Biochemist: The target is a tRNA-intron lyase from the TACK group, possibly just one domain of it.

Target sequence: MLITLSNSKPQIKGEVREKFVIVKGEDAIRVRQLGYYGEVDERGNVVLDPVEAAYLLERGLLTVEVEGKPLSFSEFTSLMLNRNPKFWLRYLIYSDLKKRGYIVKPGFSTDEVEFRLYRRGAEAGREGAKYIVFGVVEGEPIDLRTLIEKAREARNLRKELITAIIDAQGEVCYYSVTLSEL

Starting minibinder: MIYLYIKNASEKGEPLIFFIEEDDDNYEVKAYFKKIGDKSYLYLNYEDEDGNEKEIVFTFIKFKK

The predicted pose of the binder on its target:
């Protein structure tokens, strides 16, 4: 039997600030406990990447506001897309990996389709990410210099490179990439 | 500049299939593809800044959880 008790579990609240979503106070502690989301800032707030916020919003675990007004998922994602044209590609990969049960952290820039991925079963806070995920779109050109740079960067960080390949239907396939150089 | 295009990833097929396109008059870089078993190999043969011949090989294998 489903009982619509809208307050059976307090919602975590976030506020849009520039390119991110800020979670304050007790909610910051709660959102970290949910799945190692976001990064803690110097004030103890949690700063969520747009894809992290979108994922939590879509699952009903987070409410997101702008100037006190709550946004629907479609309103929030439209806003994020206006600010970053890569948002949807990033979200497709992020959400797919989250649904598969991984801990996923944003890469070093929100302007790239890149994530830090933990091994399955990793204990958050006790180990670092094992993989760098780099997203590409099937049928679109990939500059080979970029692929070489990503593979070398992953190796320098002692991580494994994974290419996430998005097709026209939004399905994502993953391939491990090993680089050998003379 | 050399561009790579990926095909058939969506079929969850064994190896990736690559198409390679050279942009403009870059004749110093050779790129080719081989598929052997469940692995896809992308070879790049080029000459570095010092004139030495170099080879880079990417190996792609389906990521297993």
């Amino acid at each position: 039997m489903l009982i619509t008790l809208s307050n059976s579990k307090p919602q975590i609240k976030g506020e849009v600030r520039e390119k991110f979503v800020i979670v304050k106070g007790e909610d910051a502690i709660r959102v970290r406990q949910l799945g190692y989301y976001g990064e803690v800032d110097e004030r103890g707030n949690v700063v969520l990447d747009p894809v992290e916020a979108a994922y939590l919003l879509e699952r009903g675990l987070l409410t997101v506001e702008v100037e006190g007004k709550p946004l629907s998922f479609s309103e929030f994602t439209s806003l994020m897309l206006n600010r970053n044209p890569k948002f949807w590609l990033r979200y497709l990969i992020y959400s797919d990996l989250k649904k598969r049960g991984y801990i996923v952290k944003p890469g070093f820039s929100t302007d790239e389709v890149e994530f830090r991925l933990y091994r399955r079963g990793a204990e958050a806070g006790r180990e670092g990410a094992k993989y760098i995920v780099f997203g590409v779109v099937e049928g679109e050109p990939i500059d080979l210099r970029t692929l070489i740079e990503k593979a070398r960067e992953a190796r320098n960080l002692r991580k494994e490179l994974i290419t996430a390949i998005i097709d026209a239907q939004g399905e994502v396939c993953y391939y491990s990439v090993t680089l050998s150089e003379l | 500049m050399i561009y790579l295009y990926i095909k058939n990833a969506s079929e969850k097929g064994e190896p990736l299939i690559f198409f390679i396109e050279e942009d403009d008059d870059n004749y110093e870089v050779k790129a080719y593809f081989k598929k052997i078993g469940d692995k896809s190999y992308l070879y790049l043969n080029y000459e570095d800044e010092d004139g030495n011949e170099k080879e880079i090989v990417f190996t792609f294998i389906k990521f297993k959880k």

Structural biologist: All structures and outcomes here are computed predictions, untested by experiment.

Biochemist: The first round makes K30E in the binder's third strand, where lysine has no lasting contact with the target. What happens?

Structural biologist: Predicted binding tightens, so this becomes the working design. E30 makes no contact either. Binder K65 leaves the like charge of target R100 and hydrogen-bonds to target Y102, but the contacts don't explain how.

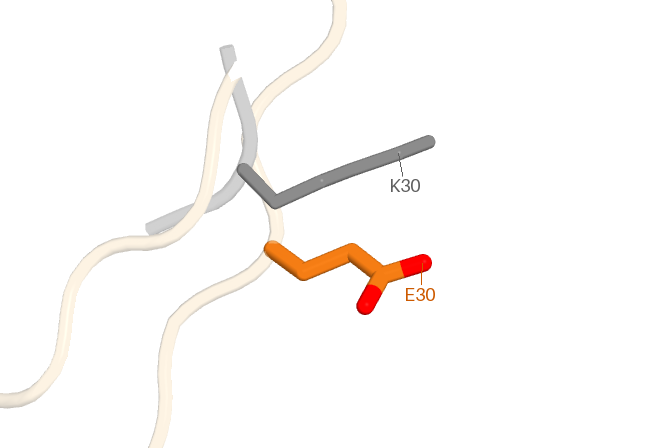
K30E, with the old side chain gray and the new orange; target residues, blue in close-ups, are too distant to appear. These views use one predicted model apiece and draw its polar contacts as dashes; only those that persist from model to model count as bonds in the text.

Biochemist: What about L16F/F63Q? L16 touches target Y175, while F63 nestles among target Y131, I162, Y174 and Y175.

Structural biologist: That variant is predicted to bind more weakly. F16 adds target I165 and Q63 hydrogen-bonds to target S176, but Y131 and I162 are lost. Removing a ring from that hydrophobic patch probably hurts, though neither substitution is isolated.

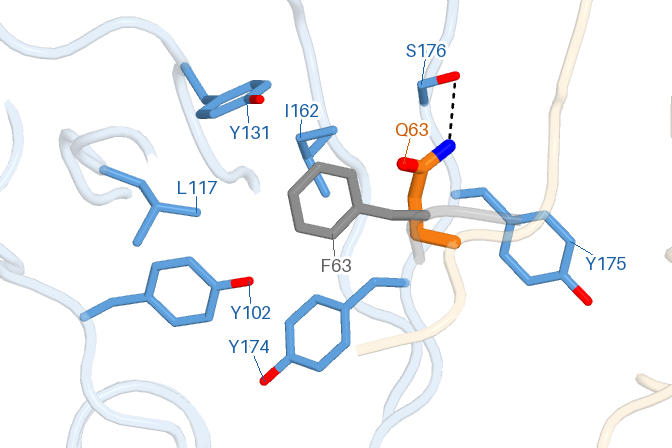
F63Q beside target Y131, I162, Y174, Y175 and S176.

Biochemist: And N8L/L44I? N8 has a backbone hydrogen bond to target E138, and L44 touches target L144.

Structural biologist: Tighter binding is predicted, and both enter the working design. L8 keeps the bond and adds packing against target E138 and I165, while I44 still meets L144. The extra nonpolar contact may help, but the pair shares the credit.

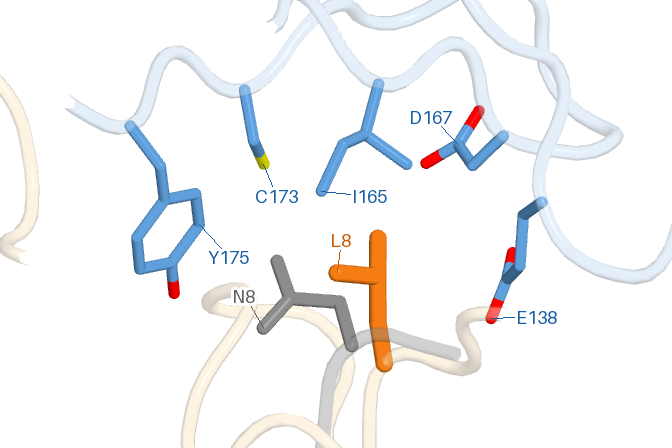
N8L near target E138, I165, C173 and Y175.

Biochemist: Next is Y5P/L16V. Y5 lies against target E140 and P141, and L16 against target Y175.

Structural biologist: Modelled binding is far weaker. The binder shifts, P5 loses contact, and V16 meets target I165 and C173. Proline lacks a backbone NH and probably disrupts the first strand, whose bonds to target I142 and L144 disappear.

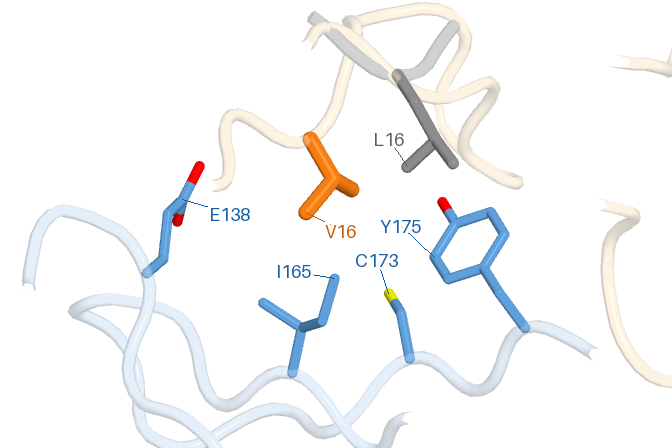
L16V near target I165, C173 and Y175, with the old binder overlaid on the new pose.

Biochemist: How does G13W/F60W fare? G13's backbone bonds to target Y175, and F60 touches target Y175 and V177.

Structural biologist: Predicted binding is about the same, so the working design stays. W60 additionally reaches target L147 and T163, while W13 loses the bond. Gain and loss may cancel.

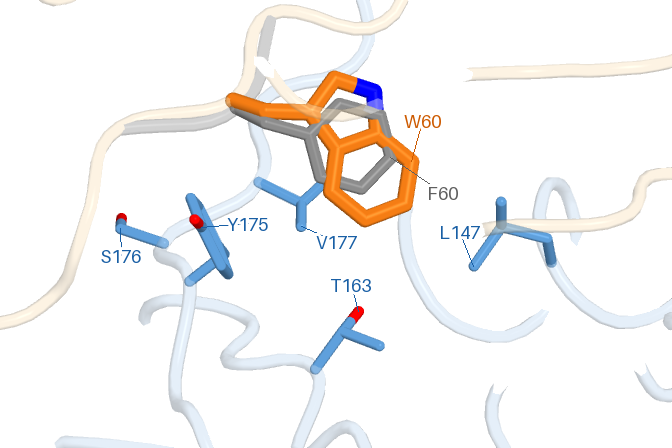
F60W among target L147, T163, Y175 and V177.

Biochemist: Then L4W/I61F? These pair through their backbones with target I142 and S176, respectively.

Structural biologist: The variant is predicted to bind much more weakly. F61 keeps its partner, but W4 now pairs with target L144, and binder I6 takes over I142. The first strand has slipped by two residues, perhaps to accommodate the large ring.

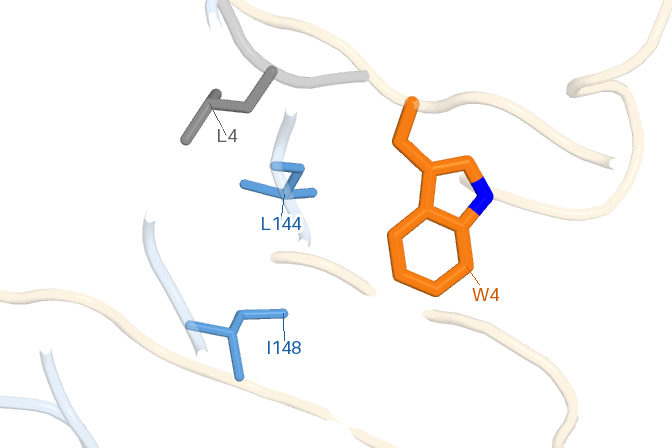
L4W near target L144 and I148, with the old binder overlaid on the new pose.

Biochemist: What does L4F do alone, at that same partner of target I142?

Structural biologist: It weakens predicted binding. F4 also switches to target L144, which suggests that an aromatic ring fits poorly in leucine's place.

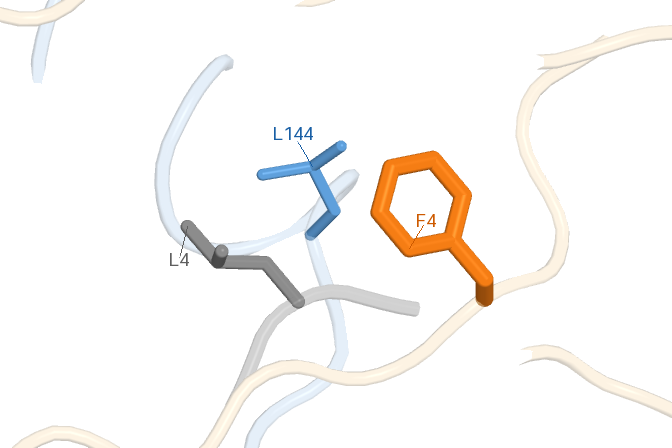
L4F beside target L144, with the old binder overlaid on the new pose.

Biochemist: Consider M1H/Y3F. M1 grazes target D143 and R145, and Y3 rests against target P141 and D143.

Structural biologist: The prediction is weaker binding. H1 only brushes target R145, F3 moves onto it, and binder L4 pairs with target L144. The strand has slipped again, though which substitution causes it is unclear.

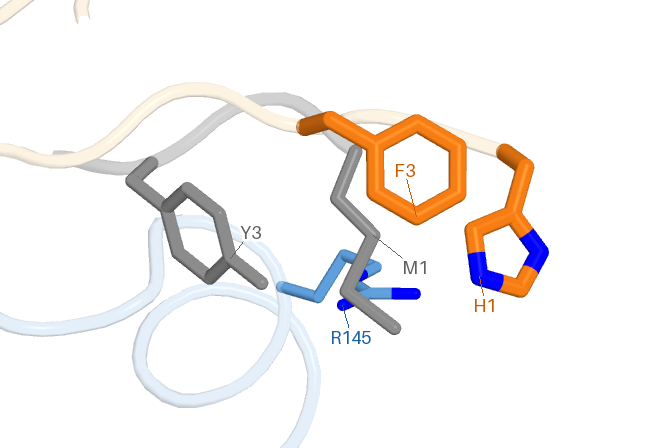
M1H/Y3F near target R145, with the old binder overlaid on the new pose.

Biochemist: And S10K, at a loop serine with no persistent target contact?

Structural biologist: Predicted binding is essentially unchanged, and it isn't kept. The lysine finds no partner either.

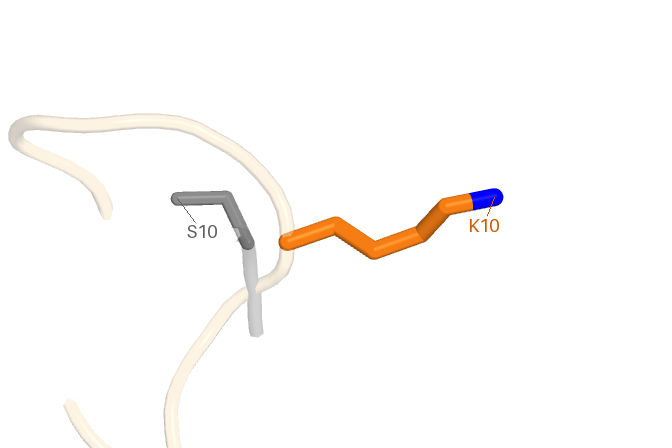
S10K, with no target residue close enough to show.

Biochemist: What of G13A/L16E? Both original residues meet target Y175, G13 through its backbone.

Structural biologist: Together they are predicted to bind more weakly. Neither new residue holds a target contact. Glutamate probably suits that nonpolar spot poorly, although alanine may contribute.

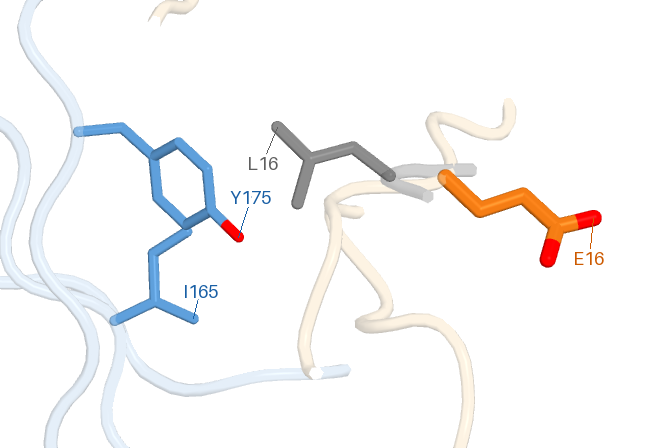
L16E near target I165 and Y175.

Biochemist: Now L4F/V57A, where the backbones pair with target I142 and S180, respectively?

Structural biologist: Binding is expected to be weaker. A57 keeps its backbone bond, while F4 again moves to target L144. L4F alone could account for the decline.

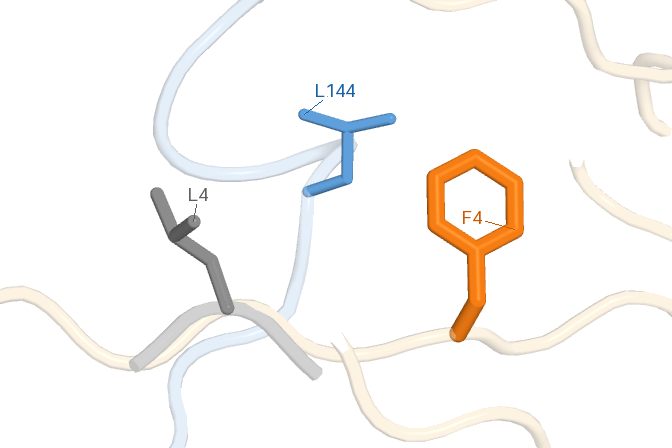
L4F beside target L144, with the old binder overlaid on the new pose.

Biochemist: How about Y5F/F58L? Y5 touches target E140 and P141, and F58 sits among target L144, L147, I148, V177 and L179.

Structural biologist: This pair is predicted to bind more weakly. F5 preserves tyrosine's contacts, but L58 loses L144 and I148. Leucine probably underfills the hydrophobic groove between the target's helix and strand.

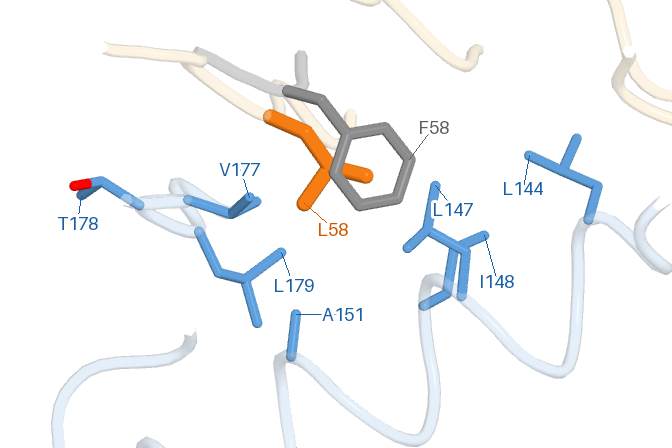
F58L among target L144, L147, I148, V177 and L179.

Biochemist: And L8K? The leucine touches target E138 and I165.

Structural biologist: Modelled binding weakens, even though K8 forms a salt bridge with target D167. It still touches I165 but no longer packs against E138, and binder G13 and F60 lose target Y175. The charge pair apparently cannot make up for that.

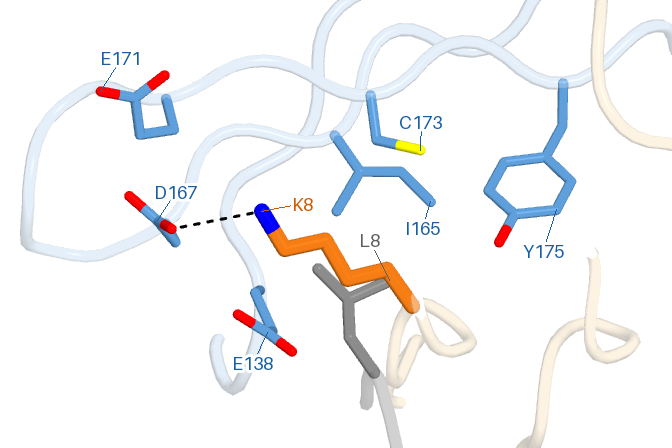
L8K near target E138, I165, D167 and C173.

Biochemist: Take K7R/F58N. K7 skims target E138 and G139, while F58 occupies that groove.

Structural biologist: Predicted binding is far weaker, and no reliable placement emerges, so new contacts can't be read. A small polar residue in the groove is the likelier cause, consistent with F58L, but R7 may play a part.

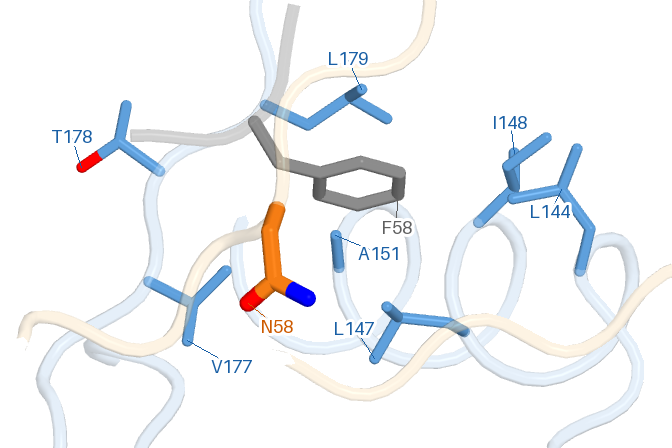
F58N, overlaid on the earlier pose, near target L144, L147, I148, V177 and L179.

Biochemist: What about P15L/I61K? P15 makes no regular target contact, and I61's backbone pairs with target S176.

Structural biologist: The result is predicted to bind more tightly and becomes the working design. L15 stays off the target, and K61 keeps the backbone bond. Elsewhere, binder I6 meets target I165, binder Y46 meets target I148, and binder E49 forms a salt bridge with target R145. The benefit seems indirect and can't be assigned to either substitution.

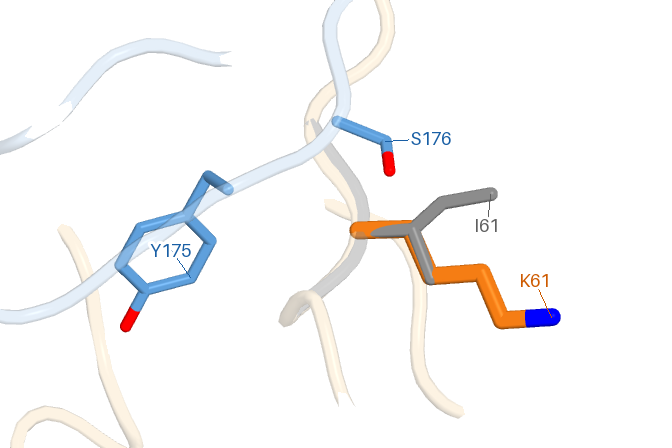
I61K beside target Y175 and S176.

Biochemist: And G13M/T59W? Their backbones bond to target Y175 and T178, respectively.

Structural biologist: Weaker binding is predicted. Both bonds survive, M13 adds target D167 and C173, and W59 leans on T178. These contacts don't explain the decline.

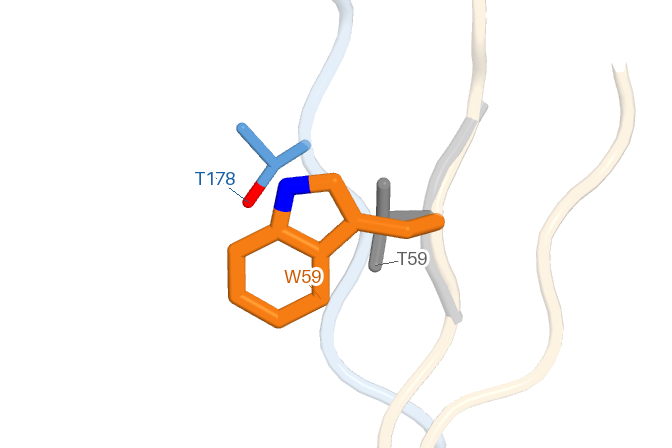
T59W beside target T178.

Biochemist: Which design is best overall?

Structural biologist: The one carrying N8L/P15L/K30E/L44I/I61K. It is predicted to bind far more tightly than the start, with a confidently modelled interface.

Final sequence: MIYLYIKLASEKGELLIFFIEEDDDNYEVEAYFKKIGDKSYLYINYEDEDGNEKEIVFTFKKFKK

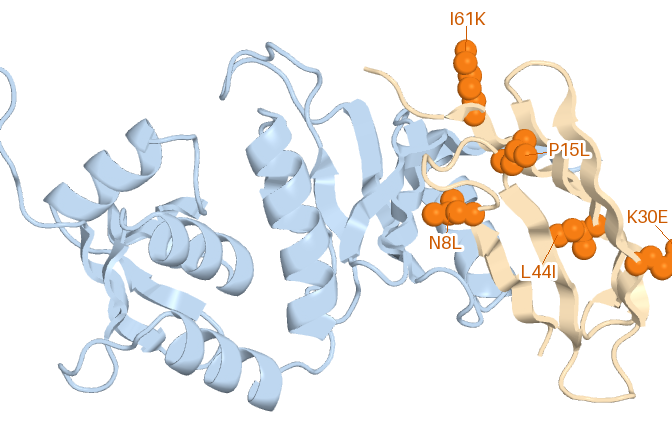
The final complex, with target pale blue, binder pale orange and changed side chains as orange spheres.

Biochemist: So what does this target want from a binder?

Structural biologist: The predictions favor two binder strands pairing with the target's backbone: I2, L4 and I6 with target L144, I142 and G139, and positions 55 to 63 along target L182 to Y174.

Hydrophobic side chains fill in around them. The favored arrangement has phenylalanine at binder 58 in the groove by target L147, I148, V177 and L179, an aromatic at 60 over target Y175 and V177, and phenylalanine at 63 by target Y131 and I162. Leucines at binder 8 and 16 cover target I165 and Y175.

The predictions disfavor aromatics at binder 4 and lysine at 8. Paired substitutions also argue, less directly, against proline at 5, glutamate at 16, and smaller or polar residues at 58 and 63. Added contacts are not enough by themselves, and the predicted improvements all keep the strand pairing in register.